Side-chain replacements in a minibinder against a DUF1542 domain

A helical surface rich in asparagine, glutamine and charged residues poses an awkward chemical problem. Its polar groups are already well served by water, and a binder that covers them must offer hydrogen bonds in exchange while making use of the few nonpolar side chains among them. The surface here belonged to a DUF1542 domain-containing protein from Staphylococcus saccharolyticus, and the binder was a helical minibinder of 93 residues. All structures were models, and every effect on binding reported here came from a computed score of the interface, with no experiment behind it.

Target sequence: MHQSAHAKTNDINQNTQATLDERNEAITNVNREKDQALQNINDAQTNDNVREAESNGNRAIQQVALKVRKK

Starting binder sequence: MSRELINLKLRALIEWIEDNEDDVNPTVIPVGRKSIKGAIKDLLEETDDEEERKILEKFKKIVDELPNPDPKEFKELMKDFKAFLKKILKKRQ

Computed backbone of the complex, before any changes:
Amino acid sequence: MHQSAHAKTNDINQNTQATLDERNEAITNVNREKDQALQNINDAQTNDNVREAESNGNRAIQQVALKVRKK
Amino acid sequence: MSRELINLKLRALIEWIEDNEDDVNPTVIPVGRKSIKGAIKDLLEETDDEEERKILEKFKKIVDELPNPDPKEFKELMKDFKAFLKKILKKRQ
Repeated sequence: MHQSAHAKTNDINQNTQATLDERNEAITNVNREKDQALQNINDAQTNDNVREAESNGNRAIQQVALKVRKK
Repeated sequence: MSRELINLKLRALIEWIEDNEDDVNPTVIPVGRKSIKGAIKDLLEETDDEEERKILEKFKKIVDELPNPDPKEFKELMKDFKAFLKKILKKRQ
């Protein structure tokens, strides 16, 4: 989860084709997915449920889109 | 709750803290604070180490006295709690 979110945030911040507002929207969505993943991990009742929550969180973070309108 | 489950949750919390500790967004503080409180509760119920119990009680008091921490206060709490969690997990190996 940490490595996936860090890499995604770096990719977003390095995209000079996006405006500041477009990058900030994507970063906000990454943070929302990180928070949701932590909540799901905290609510998990089994080791397998923790691992599922981590996997689902990583997937959700990677799927956050950076929308670049000027393309 | 089993020790393995607690340890998995502690590792996830440490990763979350490391991801947020350098730039604390106020919107994540309620989730983080709730998770820290939950970890303290779980550890207090599980621990048989008197030194750990004393430190956990200190963290519990700090968290209870900061119901609405600002980002600077929360950053300090996260950093201190992370260091403690890493020591716990290292002892359990």

In the starting model, the binder's first helix lay along the target, with E4, L5, L8, K9 and A12 facing the stretch from target I41 to R51. Farther along, binder W16 rested against target L38, and binder D19 reached target H2 and K34. The second helix contributed V28, V31 and S35, which faced target D35, L38, Q39 and N42. Each mutant was made from the best design up to that point, called the parent, and was compared with it.

The E15W replacement, in the first helix, left predicted binding about the same. The glutamate had only grazed target M1 and H2. The tryptophan settled against H2 and binder L5 picked up target V50, but binder D19 lost its hydrogen bonds to H2. The gains and losses may have offset each other, and E15 was kept.

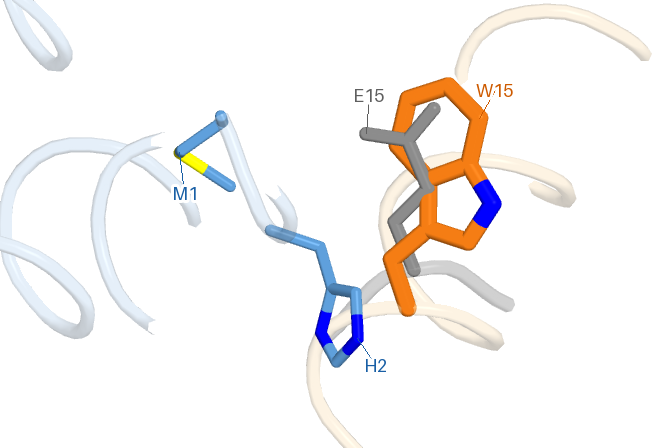
E15W beside target M1 and H2, with the old side chain in gray, the new one in orange and the target's residues in blue. Only one of the repeated predictions is pictured each time, with dashes for its possible hydrogen bonds; the text goes by what most predictions agree on, which may be fewer bonds.

The K9E mutant, also in the first helix, was predicted to bind far more weakly. The lysine had lain against target V50 and hydrogen-bonded to the backbone of target N42 and A44. With glutamate, no reliable binding arrangement emerged. A lysine ammonium group can donate hydrogen bonds to backbone carbonyls, whereas a carboxylate cannot and is repelled by those oxygens, which probably explained the loss. K9 stayed.

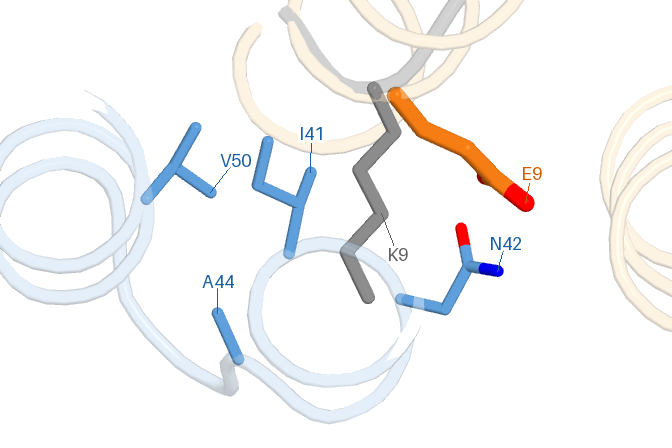
K9E, laid onto the parent's pose, with target I41, N42, A44 and V50.

With S35F, in the second helix, predicted binding was far stronger. The serine had touched target L38 and made a hydrogen bond to target N42. Phenylalanine gave up that bond and lay across target L38 and Q39. Elsewhere, binder L8 gained target V50, binder K9 shifted its packing from V50 to N42, and binder K34 formed a hydrogen bond to target Q39. Binder D19 lost its backbone bond to target H2, and binder V28 parted from target D35. Covering an exposed leucine and the carbon stem of a glutamine with a ring was apparently worth more than the serine's bond. This mutant became the parent.

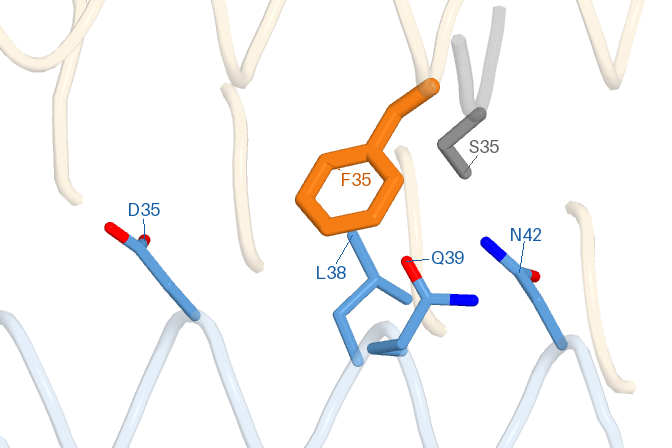
S35F with target D35, L38, Q39 and N42.

D70S made no appreciable difference to the score. The position lay in a binder loop where neither aspartate nor serine had lasting contact with the target, so the lost charge had no evident partner. The replacement was not carried forward.

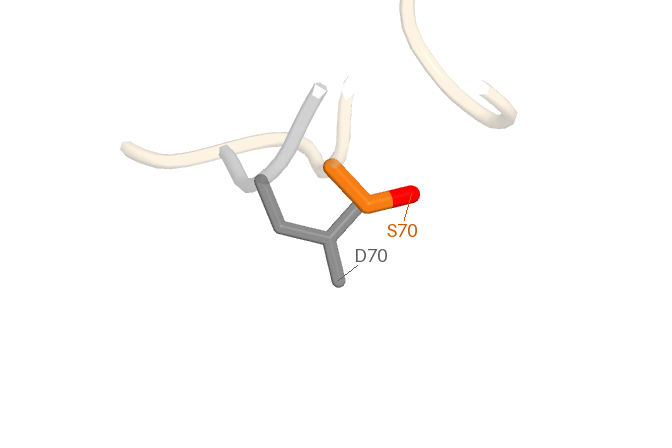
D70S, with no target residue near enough to be drawn.

The L5Q mutant, near the start of the first helix, was far inferior by the score. Leucine had rested against target Q45 and T46, in a loop between helices, and with glutamine the binder could not be placed with confidence. Although those target residues are polar, they also present carbon surface. The leucine probably shielded that surface, while an amide of similar size would have needed hydrogen-bond partners to make up for leaving water. L5 was retained.

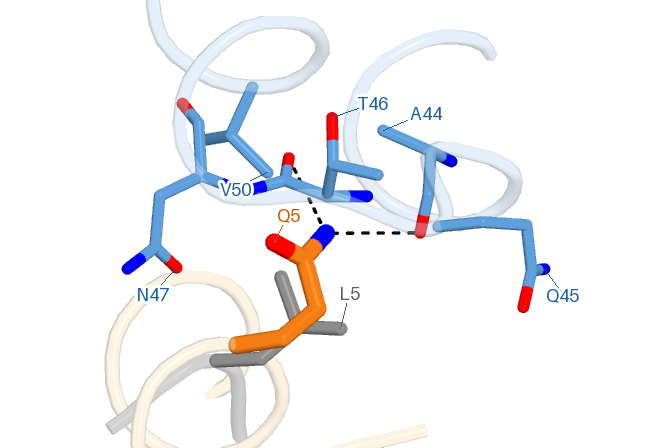
L5Q with target A44, Q45, T46, N47 and V50.

For L8E, a helical turn farther on, predicted binding was much weaker. The leucine had fitted against target N47 and V50, and the glutamate mutant yielded no dependable model of the complex. The likely cost was that of pressing a charge against a valine in place of a nonpolar contact, and the nearby target R51 evidently did not compensate. The parent kept L8.

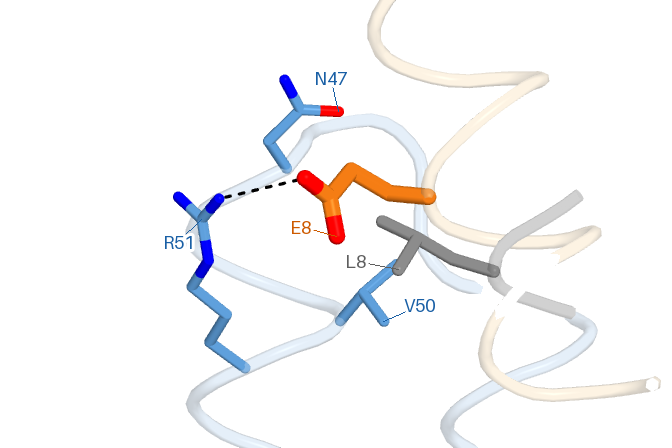
L8E with target N47, V50 and R51.

The G38K mutant, in the second helix, was predicted to bind more tightly. Glycine had made no persistent contact, and the lysine only brushed target N42, too little to explain the gain. Lysine favors a helix more than glycine does, so it may have steadied the segment carrying binder F35. This mutant became the new parent.

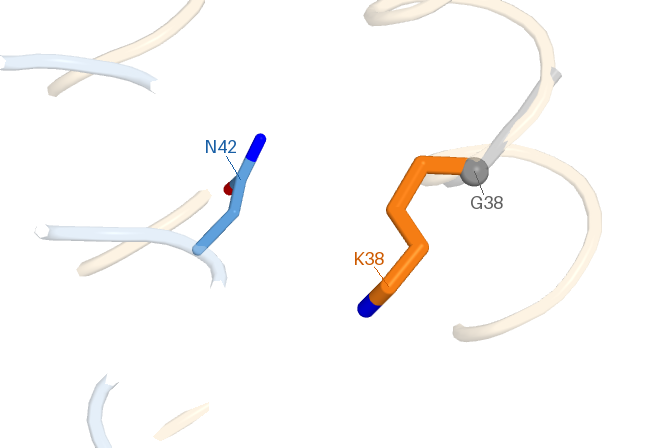
G38K with target N42.

M1P scored about level with the parent. Neither methionine nor proline engaged the target from the loop at the binder's N-terminus, and the parent remained as it was.

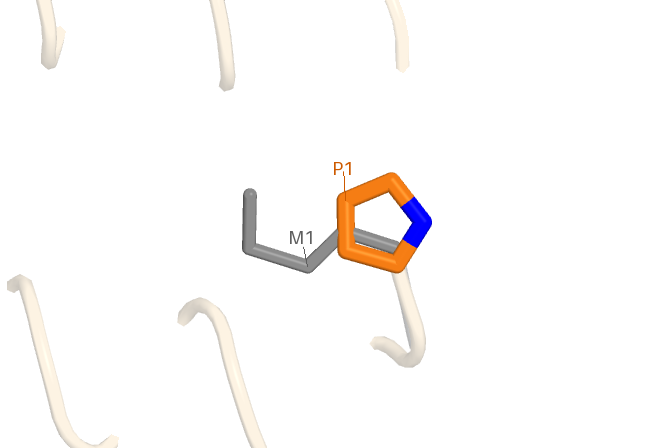
M1P, with no target residue within drawing range.

R33K left predicted binding essentially unchanged. It exchanged one positive side chain for another in the second helix, and neither held a contact with the target. R33 was kept.

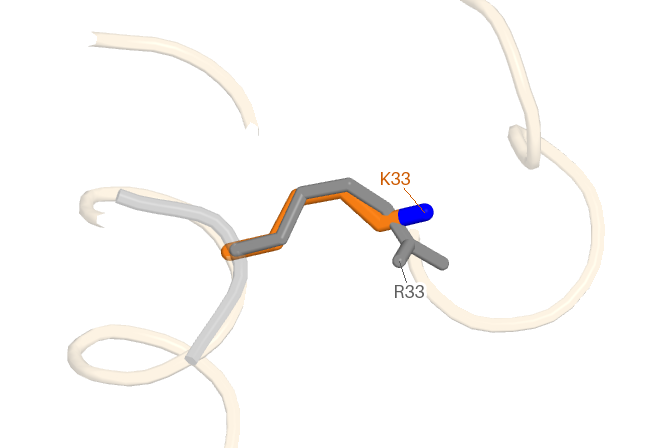
R33K, without any target residue close enough to show.

The K87S mutant was predicted to bind about as tightly as the parent. This position in the fourth helix stayed clear of the target with either side chain, so shortening it and removing its charge altered no contact. It was not adopted.

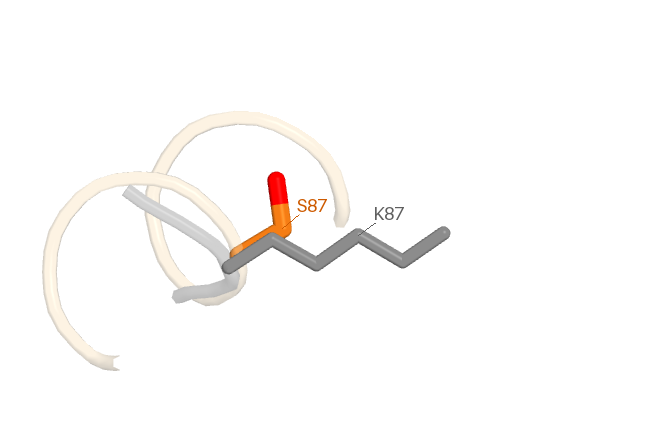
K87S, with no target residue close by to draw.

With F35W, the score was about the same. Tryptophan preserved the phenylalanine's contacts with target L38 and Q39 and extended to target N42. Since both rings served equally well where serine had done much less, the benefit seemed to lie in covering L38 and Q39, with little return for further bulk. F35 stayed.

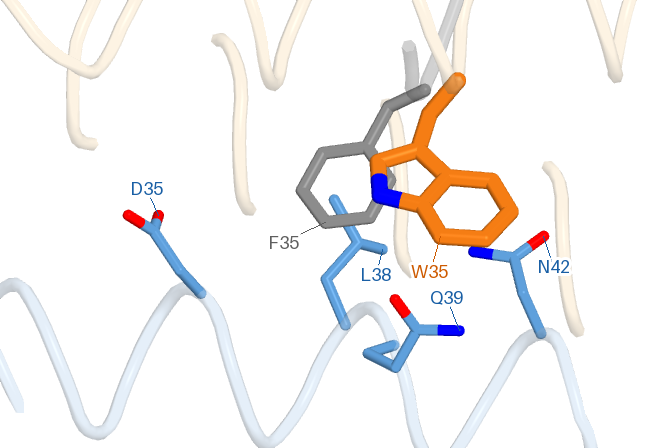
F35W with target D35, L38, Q39 and N42.

E18Y, in the first helix, had no clear effect on predicted binding. Glutamate and tyrosine each only skimmed target H2, so the added ring found little to cover at this edge of the site. The parent kept E18.

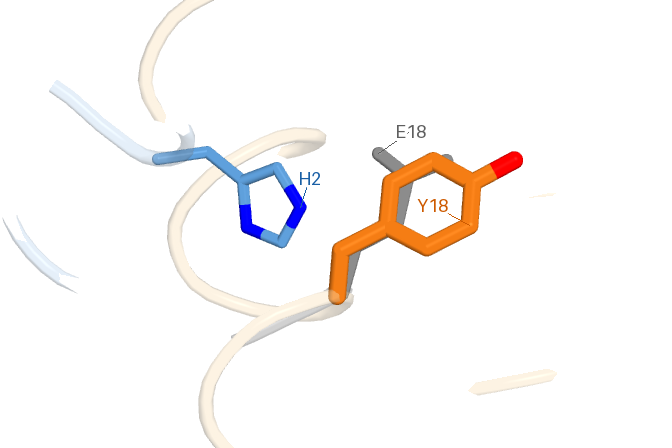
E18Y with target H2.

The K9L mutant was inferior by the score, and by a wide margin. In this parent the lysine lay along target I41 and N42 and still bonded to the backbone of N42 and A44. Leucine left the placement of the binder uncertain. It could supply nonpolar surface but no side-chain hydrogen bond, and taken with K9E this suggested that the position needed a long donor, beyond simply avoiding a negative charge. K9 was again retained.

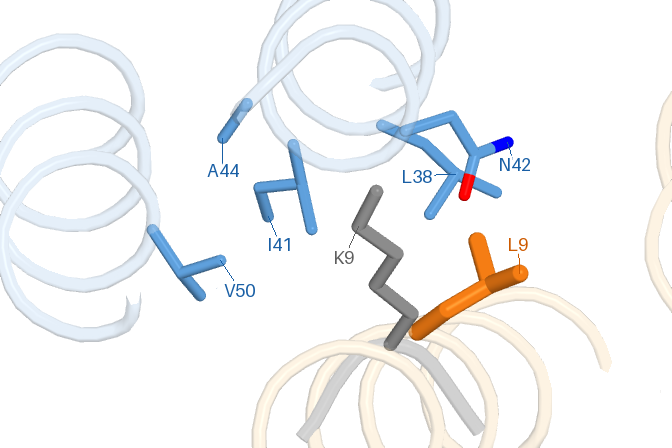
K9L, overlaid on the parent's pose, with target L38, I41, N42, A44 and V50.

A mutant combining M1P, N20S, P30S and K86E was superior by the score. In the first helix, N20 had been at the fringe of target K34, and serine formed a hydrogen bond to it. Positions 1, 30 and 86, in the N-terminal loop, second helix and fourth helix, had no sustained target contact before or after. Binder K9 regained target V50, binder W16 reached target K34, and binder D19 left target H2 and came against A5. The new bond could have helped, as could removing a proline from a helix. M1P had been neutral alone, but the others were not tested separately, so no single replacement could be credited. All four entered the new parent.

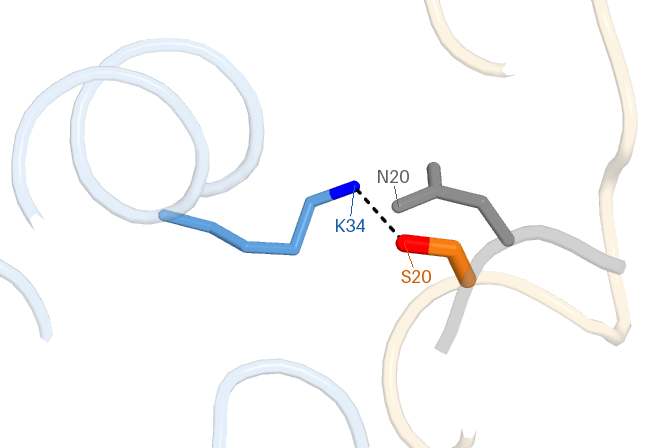
N20S with target K34.

Predicted binding held about steady with P67E. Neither the proline nor the glutamate in this binder loop made regular contact with the target, and the replacement was set aside.

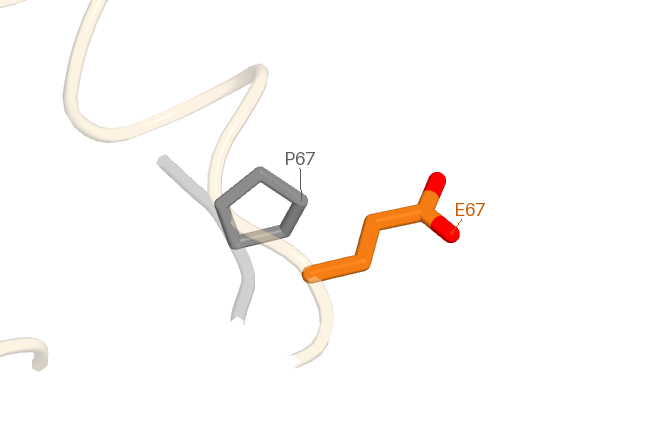
P67E, with no target residue in range to be shown.

The mutant carrying E4I, L8I, K9R and D22G was predicted to bind far more weakly. Isoleucine at position 4 still touched target N47 but lacked the glutamate's hydrogen bond to it and its salt bridge with target R51. Isoleucine at position 8 kept target V50 and lost N47. Arginine at position 9 preserved the bonds to the backbone of target N42 and A44 and added one to that of I41, but no longer touched V50. Glycine at position 22, in the loop after the first helix, removed a hydrogen bond to target H6. Binder L5 also traded target T46 for V50, and binder F35 lost a contact that it had by then made with target N42. Losing polar links at both ends of the helix was a plausible cause, though the blame could not be divided among the replacements. None was kept.

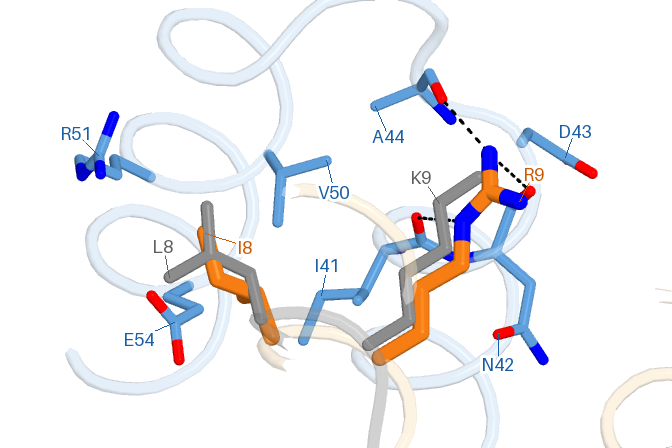
K9R and L8I with target I41, N42, D43, A44, V50, R51 and E54.

The D19I mutant, late in the first helix, was inferior by the score. In the parent, the aspartate hydrogen-bonded to target S4 and lay against target A5 and K34. Isoleucine kept A5 and K34 and added target M1 and H2, but lost the bond. The wider contact apparently did not repay the removal of a hydrogen-bond acceptor and of a negative charge near the target's lysine. D19 stayed.

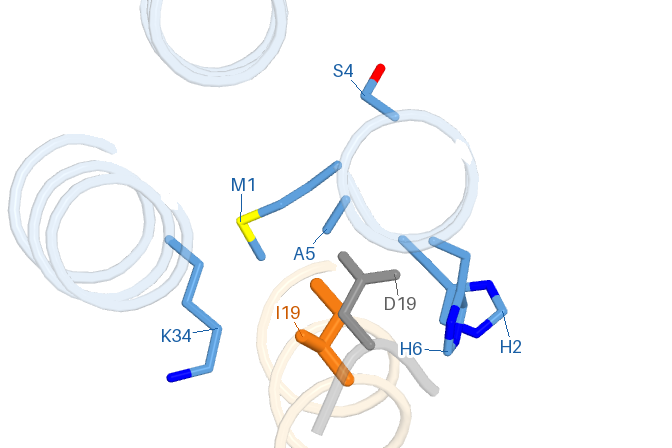
D19I with target M1, H2, S4, A5, H6 and K34.

With V28I, in the second helix, predicted binding was weaker. Valine had made marginal contact with target K34, and isoleucine made equally marginal contact with target K34 and D35. An extra methyl group beside these charged residues may have been unwelcome, but the contacts gave no clear explanation. V28 was kept.

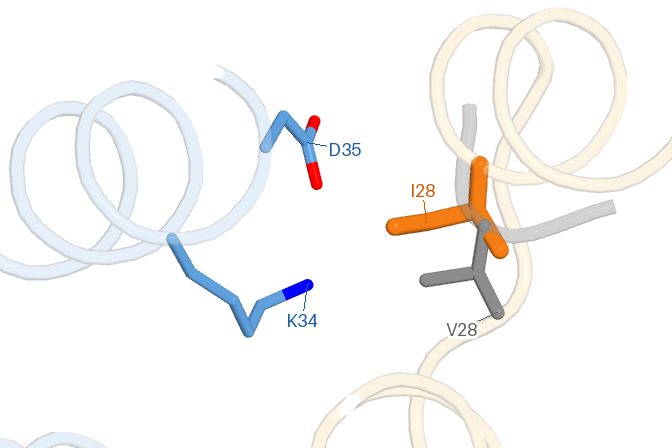
V28I with target K34 and D35.

The best design overall carried M1P, N20S, P30S, S35F, G38K and K86E. It was far superior to the starting binder by the score, and its interface was modelled with confidence.

Final binder sequence: PSRELINLKLRALIEWIEDSEDDVNPTVISVGRKFIKKAIKDLLEETDDEEERKILEKFKKIVDELPNPDPKEFKELMKDFKAFLEKILKKRQ

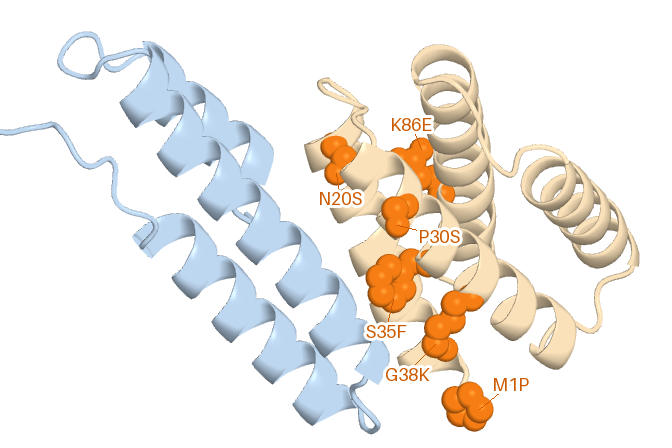
The whole final complex, with the target in pale blue, the binder in pale orange and the side chains that differ from the start as orange spheres.

The predictions favored a binder whose first helix gripped the target from I41 to V50. That meant leucines at binder positions 5 and 8, against target Q45 and T46 and against N47 and V50, and a long hydrogen-bond donor such as lysine at position 9 for the backbone of target N42 and A44. In the second helix they favored an aromatic ring at position 35 over target L38 and Q39, with phenylalanine and tryptophan doing equally well, and lysine over glycine at position 38. Binder A12 and W16 covered target I41 and L38 in the final model, though neither was varied.

Around this core, the predictions favored polar side chains with specific partners, most clearly binder D19 beside target S4 and K34. Binder E4 with target N47 and R51, S20 with target K34, and D22 with target H6 fitted the same pattern, but were changed only in combinations. The replacements to avoid were glutamine at binder position 5, glutamate at 8, glutamate or leucine at 9, and isoleucine at 19 or 28. Extra aromatic rings near target H2 brought no predicted gain, nor did single replacements at positions that remained clear of the target.